# Side-chain swaps in a minibinder against a Brachyspira macro domain protein

The target was a macro domain-containing protein from Brachyspira, possibly represented by a single domain.

Target sequence: MRVSAKHIDKLEDDEVFVFGSNTEGMHAGGAARMAMNWGAIYGKAFGLQGKTFAIPTVDYTRSGKMSIDEIKKYVDEFLDFTIKNKDKKFLVTEIGCGIAGFKVSEIAPLFRKALEYSNVYLPERFINYLKDNY

Starting minibinder, 87 residues: MTLLERVEEISKETGISKRSIYFVVEALIHEVSEATGIKDVDKLKKIVAENAEELKELAEELQKNPDNKEILDGITKKIAKKVAEAN

Modelled complex:
Amino acid sequence: MRVSAKHIDKLEDDEVFVFGSNTEGMHAGGAARMAMNWGAIYGKAFGLQGKTFAIPTVDYTRSGKMSIDEIKKYVDEFLDFTIKNKDKKFLVTEIGCGIAGFKVSEIAPLFRKALEYSNVYLPERFINYLKDNY
Amino acid sequence: MTLLERVEEISKETGISKRSIYFVVEALIHEVSEATGIKDVDKLKKIVAENAEELKELAEELQKNPDNKEILDGITKKIAKKVAEAN
Repeated sequence: MRVSAKHIDKLEDDEVFVFGSNTEGMHAGGAARMAMNWGAIYGKAFGLQGKTFAIPTVDYTRSGKMSIDEIKKYVDEFLDFTIKNKDKKFLVTEIGCGIAGFKVSEIAPLFRKALEYSNVYLPERFINYLKDNY
Repeated sequence: MTLLERVEEISKETGISKRSIYFVVEALIHEVSEATGIKDVDKLKKIVAENAEELKELAEELQKNPDNKEILDGITKKIAKKVAEAN
């Protein structure tokens, strides 16, 4: 089973740290701040940047939360990217489940297709949810 | 007042760009979340908006010390602890 570790201190040459970002790409806290150590780009809210891949889950400029449908669009683009980049291993964090305030039950379903992907590693909680509910 | 309105107000008062203020918003929100255990961005936005003077203070410190991450981190944590204790 492809499980992404809870604590990622180091990235191998072929590994990509996949993290939740804000829509401005500020990368000033949480996993986004850690991603700056591996080449995340200030001001870039989505996509491959250095050895990292950003998926927006927070928008500080609006009232309320981003919708699951908005996040799904970014996750779908991410998953398409992983299919086209089989030489890389994508280590997915629990995006949206920190300050964004989404439950695993709301986010994990967006990654269901990735269970079939040979180069996508999911958090244990996402895998357990998907196995228990699908 | 919304966080957006507070950011606009601080930007006009200080001349600091909204982009720089949003940088400190992200930093402060994460530290307040750590200090309070709150994991809800909607609630965290409201808390930061209600503590606009602390947000303004942090934004001004960023302008004074843009290259010293250790000082900014220390100030952010101190301000977040103060905000957490008030809420």

The site consisted mostly of target loops: the stretch from E24 to G30, a patch at Y42, the segment from V58 to K65, and a glycine-rich turn around I99. Target N22, on a strand, and R33, on a helix, completed it. The binder faced this surface mainly with helix 2, helix 3 and the loop between them.

All structures and outcomes were computed rather than measured, with each effect judged by comparing predicted complexes. Every mutant was built on the incumbent, the best design so far, and compared with it.

## Helix 2 and helix 3 around target M26 and Y60

Mutant 1 combined F23L and K45E, which were expected to weaken the complex greatly. In the starting binder, F23 on helix 2 lay against target M26, A28 and Y42. K45 on helix 3 rested on target Y60 and hydrogen-bonded to the backbone of D59, R62 and G64. The mutant could not be placed reliably. Glutamate cannot donate hydrogen bonds to backbone carbonyls as lysine does, a plausible cost, although the smaller leucine may also have mattered.

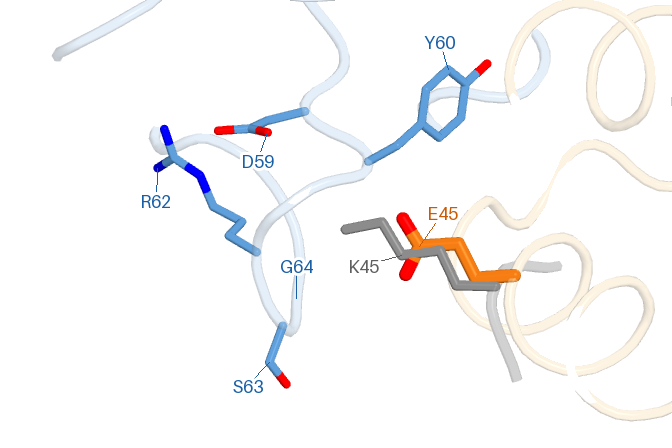
K45E laid onto the earlier design's pose, with the old side chain gray, the new one orange, and target D59, Y60, R62, S63 and G64 blue. Only one of the repeated predictions is pictured each time, with dashes for its possible hydrogen bonds; the discussion ignores those that don't recur across predictions.

With Y22L and D40I in place, predicted binding of mutant 2 was far weaker than the incumbent's. Binder Y22 on helix 2 had covered target Y60 and T61, whereas leucine only grazed T61. In the binder's loop, D40 had made a main-chain hydrogen bond with target I99, which isoleucine scarcely reached. The salt bridge from binder D73 on helix 5 to target R33 also disappeared. Either swap could have loosened the fit.

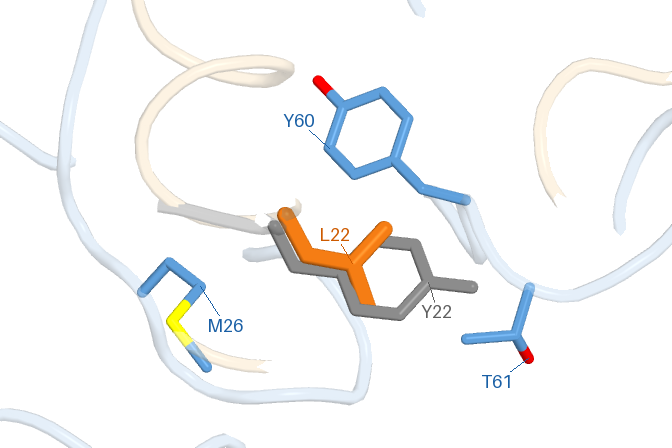
Y22L beside target M26, Y60 and T61.

Carrying I29M and K45W, mutant 3 was predicted to bind much worse than the incumbent. Binder I29 on helix 2 had spanned target Y60 and I99, but methionine met only Y60. Tryptophan at binder position 45 kept the contact with target Y60 and lost the lysine's hydrogen bonds. The ring may have been too bulky for this loop, though its effect could not be separated from that of I29M.

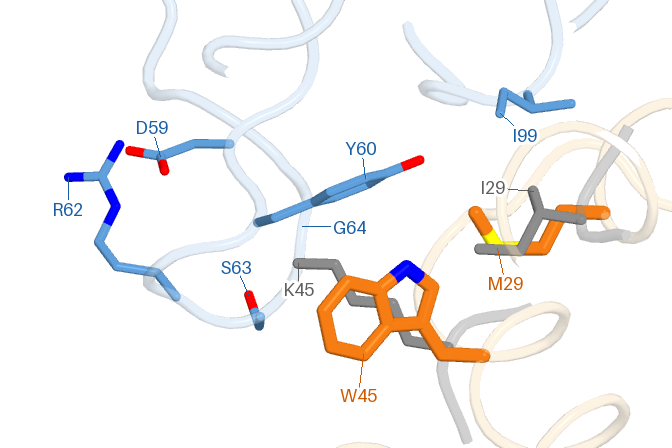
K45W and I29M among target D59, Y60, R62, G64 and I99.

The change in mutant 4 was F23Y, and the modelled hold on the target was neither tighter nor looser. Tyrosine occupied the same patch of target M26, A28 and Y42, with no target hydrogen bond for its hydroxyl. Binder E26 and K45 each shed some hydrogen bonding without evident cost. The starting design remained the incumbent.

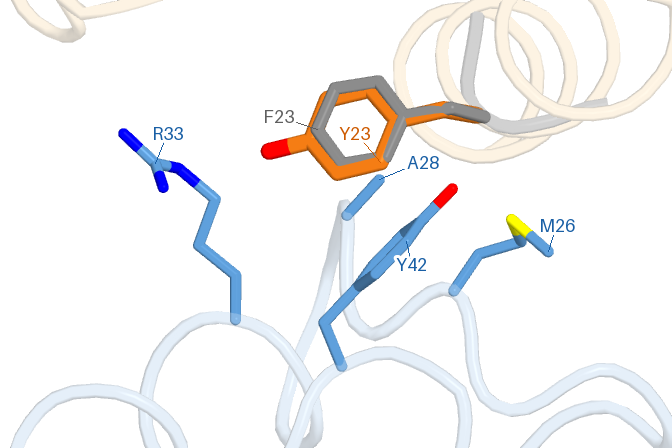
F23Y with target M26, A28, R33 and Y42.

In mutant 5, V41R and D73T sharply lowered predicted binding. Binder V41, at the start of helix 3, had nestled against target Y60 and A100 while its backbone bonded to I99. Binder D73 had paired with target R33. No dependable binding mode emerged. A long, charged arginine probably suited the valine's niche poorly, and threonine could not supply the aspartate's charge.

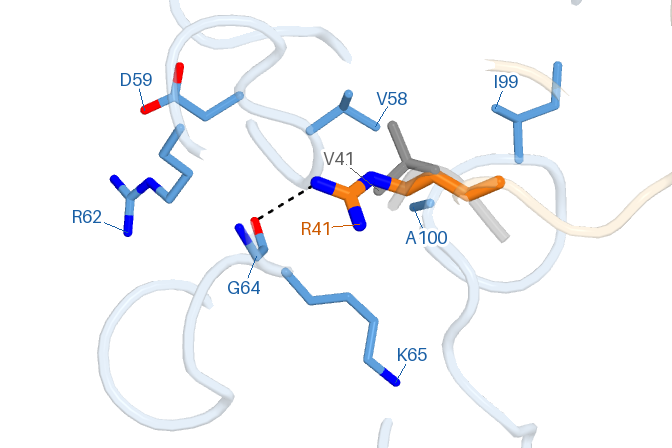
V41R near target V58, D59, G64, K65, I99 and A100.

The entry for mutant 6, R19M with K45R, was unfavorable for predicted binding. Binder R19 on helix 2 had touched target M26 and Y42, and methionine kept only M26. Arginine at binder position 45 preserved the hydrogen bonds to the target backbone at D59, R62 and G64 but no longer leaned on Y60. Keeping those bonds was apparently not enough when both positions gave up packing.

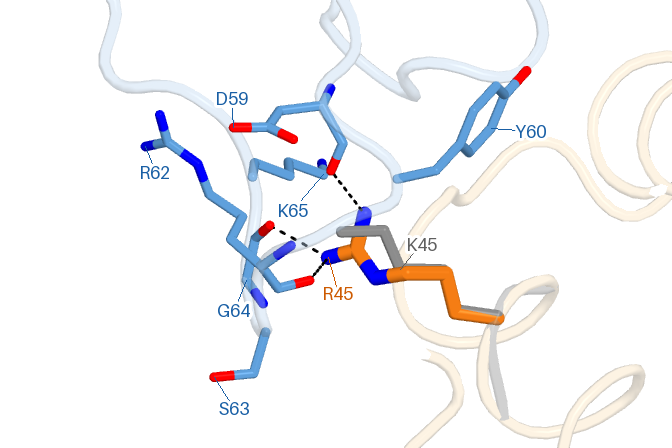
K45R along the target loop from D59 to K65.

Mutant 7 carried K45M alone, which was expected to strengthen the complex. Methionine gave up the lysine's hydrogen bonds and settled against target Y60, S63 and G64. Elsewhere, binder E31 formed a salt bridge with target R33, and binder S33 reached target I99. A flexible, uncharged chain may have fitted the loop while avoiding the cost of stripping water from a charge. This mutant became the incumbent.

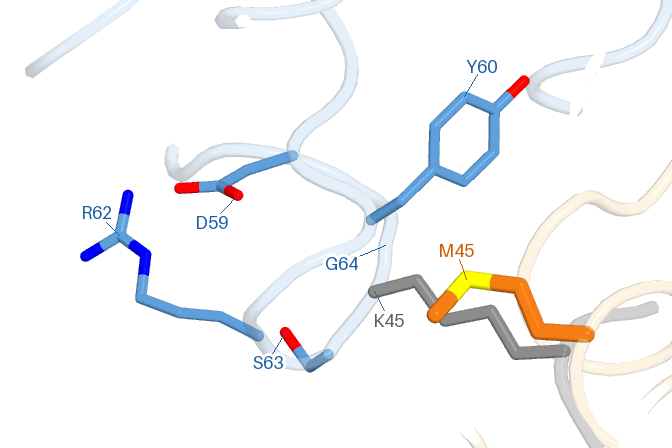
K45M with target D59, Y60, R62, S63 and G64.

## The connecting loop and its flanking helices

With E31F and D40R in place, modelled binding of mutant 8 was far weaker than the incumbent's. Phenylalanine on binder helix 2 ended the salt bridge to target R33 and found no lasting contact. Arginine in the loop only brushed target I99, and the main-chain hydrogen bond was gone. Both replacements of binder D40 had lost that bond, suggesting that aspartate helped shape the loop, though neither was tested alone.

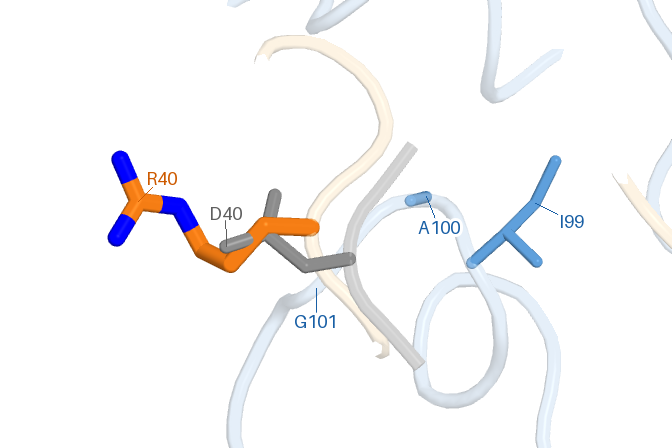
D40R beside target I99, A100 and G101.

Carrying F23V and S33N, both on helix 2, mutant 9 was predicted to bind worse than the incumbent. Valine still met target M26 and Y42 but missed A28, while asparagine kept the serine's contact with target I99. Binder E31 also lost its pairing with target R33. The short valine may have covered too little of the patch that an aromatic ring had filled.

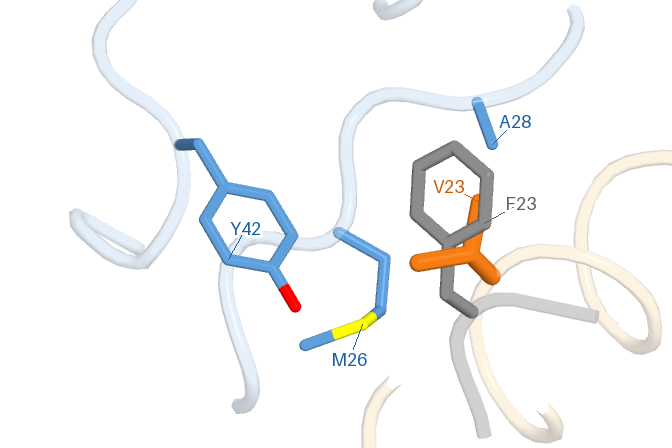
F23V facing target M26, A28 and Y42.

The changes in mutant 10 were I29L and D42R, and the computed hold on the target was looser. Leucine lay on target Y60, as isoleucine had in the incumbent. Binder D42 on helix 3 had hydrogen-bonded to the backbone of target K65, whereas arginine merely skimmed S63 and K65. Aspartate can accept a bond from a backbone amide and arginine cannot, which may explain part of the loss. Binder E26 also lost its bonds to target H27 and A28.

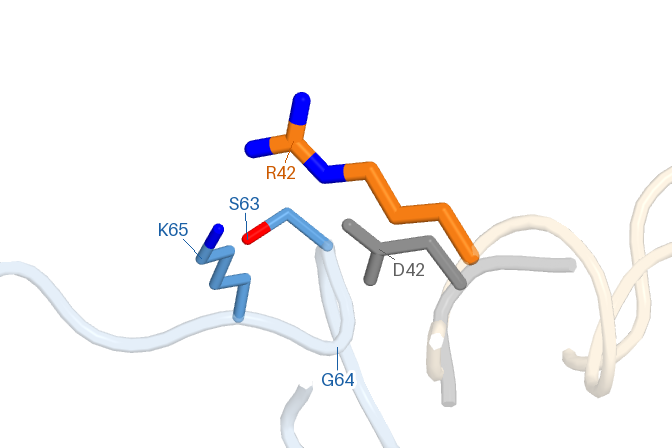
D42R next to target S63, G64 and K65.

In mutant 11, R19Y kept predicted binding steady. The binder's arginine had rested on target M26 and Y42, while tyrosine made only glancing contact with M26. That packing seemed dispensable, or was offset by shifts such as binder I29 regaining target I99. The swap was not carried forward.

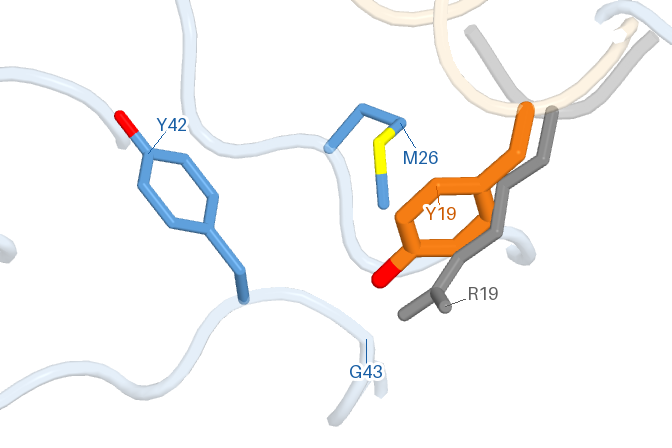
R19Y near target M26, Y42 and G43.

## Helix 2 against target N22 and A28

The entry for mutant 12, E26D with K39D, was favorable for predicted binding. Binder E26 on helix 2 had hydrogen-bonded to target N22 and Y60 and to the backbone of H27 and A28. Aspartate kept all but the H27 bond and also touched target M26. Binder position 39, in the loop, stayed against target G98 despite its reversed charge. Binder V41 and L44 gained packing with target I99, although binder E31 lost its salt bridge. The shorter acid may have let the binder seat more closely, but neither swap was isolated. Both joined K45M in the incumbent.

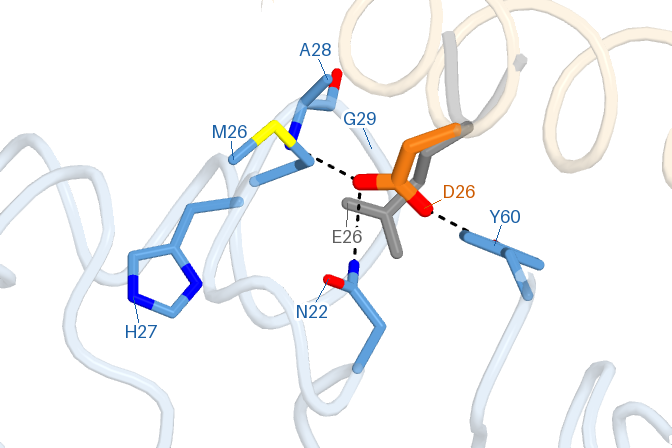
E26D among target N22, M26, H27, A28, G29 and Y60.

Mutant 13 paired D26F with M45E, which were expected to weaken the complex severely. No trustworthy placement was found. Phenylalanine could not reproduce the aspartate's hydrogen bonds to target N22, Y60 and A28. Glutamate brought a charge to where methionine had lain against target Y60, S63 and G64. Either mismatch might have been sufficient.

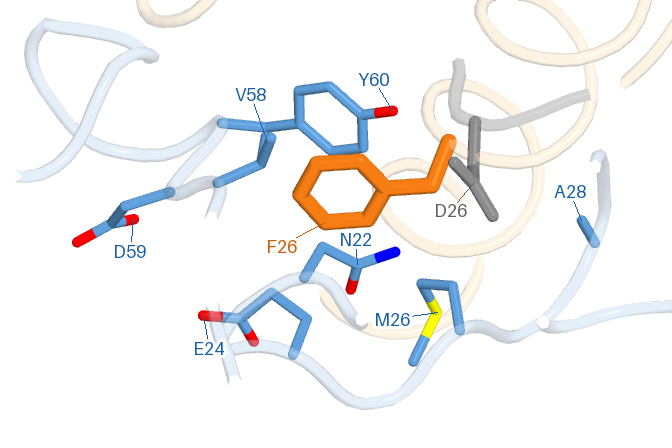
D26F laid onto the earlier design's pose, with target N22, E24, M26, A28 and Y60.

With F23Y and V24P in place, predicted binding of mutant 14 was stronger than the incumbent's. Tyrosine retained the contacts with target M26, A28 and Y42 and now hydrogen-bonded to Y42. Binder position 24 had no persistent target contact as either valine or proline. Nearby, binder R19 gained a bond to the backbone of target G43, and binder Y22 reached target E24. F23Y alone had been neutral in the starting design, so the proline may have adjusted helix 2, or the intervening swaps may have made the hydroxyl useful. Both swaps were carried forward.

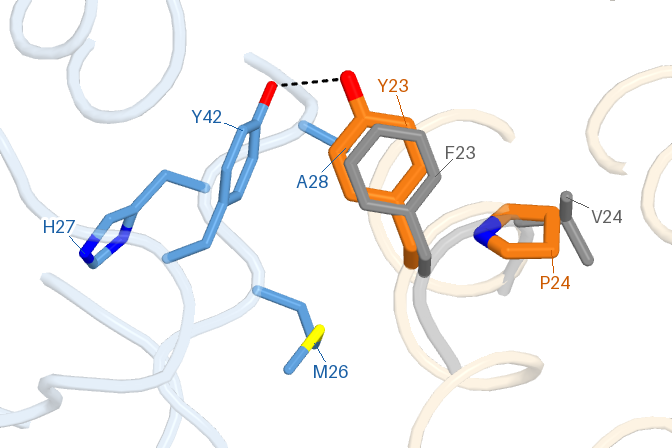
F23Y and V24P beside target M26, H27, A28 and Y42.

## Contacts around target I99, Y60 and T61

Carrying H30M and D39L, mutant 15 was predicted to bind like the incumbent, which stayed in place. Binder H30 on helix 2 had lain across target G29, G30 and I99, and methionine kept G29 and I99. Leucine met target G98 as aspartate had. The main-chain bond from binder D40 to target I99 vanished without a clear penalty, so its loss alone probably did not explain mutants 2 and 8.

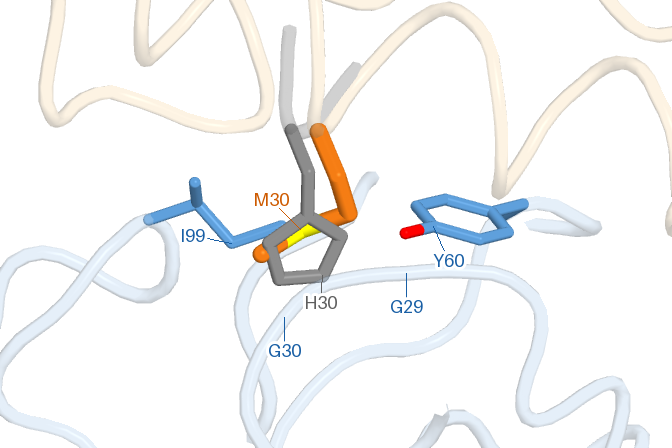
H30M with target G29, G30, Y60 and I99.

In mutant 16, L3Y and H30T lowered predicted binding steeply. Binder L3 on helix 1 had made only marginal contact with target Y60, and the mutant had no reliable docked arrangement to inspect. Short, branched threonine may have failed to reach target G29 and I99 as histidine and methionine had. Alternatively, tyrosine may have disturbed the binder's own packing.

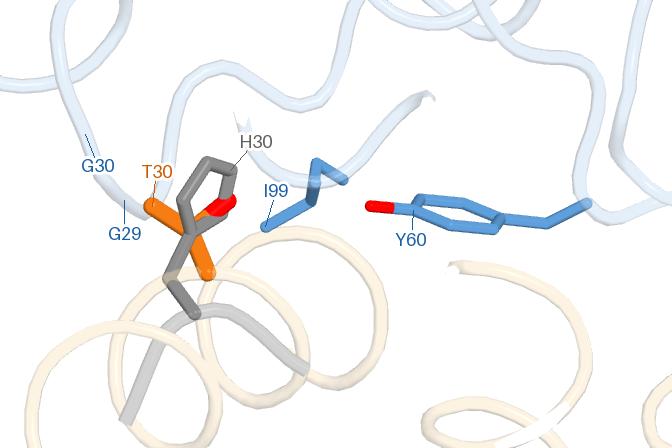
H30T laid onto the earlier design's pose, near target G29, G30, Y60 and I99.

The changes in mutant 17 were V41L and M45R, and the modelled hold was far looser. In the incumbent, binder V41 was enclosed by target V58, Y60, G64, K65 and A100, with binder M45 alongside. The mutant's position on the target was uncertain. Leucine may have overfilled the valine's niche, while arginine restored a charge where removing one had been favorable.

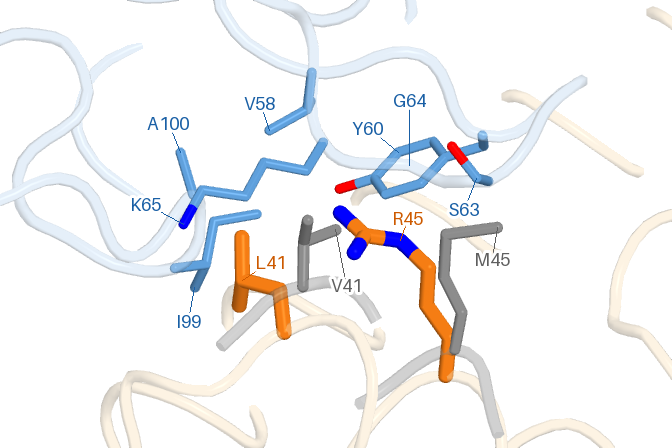
V41L and M45R laid onto the earlier design's pose, among target V58, Y60, S63, G64, K65 and A100.

The entry for mutant 18, Y22R, was neutral for predicted binding. Arginine kept the tyrosine's contacts with target E24, Y60 and T61 and added a salt bridge to E24. Meanwhile, binder R19 lost its own bridge to target E24 and its bond to G43. One arginine seemed simply to have taken over from another, and the swap was not kept.

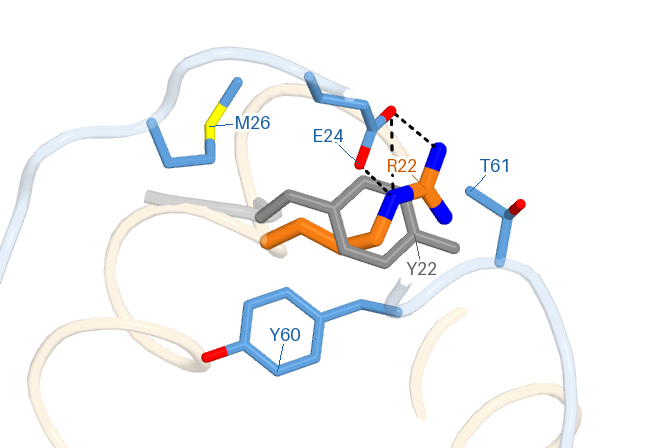
Y22R with target E24, M26, Y60 and T61.

Mutant 19 combined L4S and V25W, which were expected to weaken the complex greatly. Serine on binder helix 1 made fuller contact with target T61 than leucine had. On helix 2, binder V25 had sat against target Y60, but tryptophan held no stable target contact, and binder R19 lost its bond to target G43. The large ring probably did not fit, though removing a leucine could also have unsettled the binder's core.

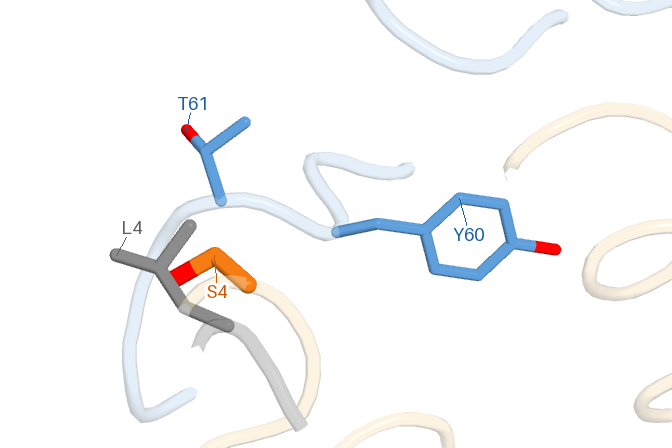
L4S beside target Y60 and T61.

## The interface as a whole

The best design overall was mutant 14, which carried F23Y, V24P, E26D, K39D and K45M. It was predicted to bind far better than the starting design, and its interface was modelled with confidence.

Final sequence: MTLLERVEEISKETGISKRSIYYPVDALIHEVSEATGIDDVDKLMKIVAENAEELKELAEELQKNPDNKEILDGITKKIAKKVAEAN

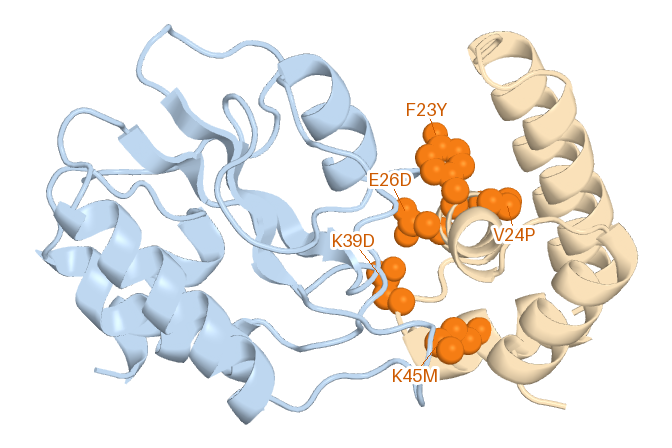
The whole final complex, with the target pale blue, the binder pale orange, and side chains that differ from the start as orange spheres.

The predictions favored a binder that surrounded target Y60 and I99 with modestly sized nonpolar side chains: V25, I29, V41, L44 and M45. The clearest evidence was at binder position 45, where methionine alone improved on lysine. They also favored an acid at binder position 26 to bond with target N22, Y60 and the A28 backbone, and an aromatic ring at binder position 23 over target M26, A28 and Y42. The gains from E26D and F23Y appeared only together with K39D and V24P, respectively.

Binder positions 19, 22 and 39 tolerated different chemistry, and position 30 accepted histidine or methionine. The predictions supported keeping the binder's aspartates at 40 and 42, beside the target's loop backbones. They disfavored designs with larger residues at binder positions 25 or 41, smaller ones at 23 or 30, a hydrophobic ring at 26, or glutamate, arginine or tryptophan at 45. Those cautions all came from paired swaps, so each residue's share remained an inference.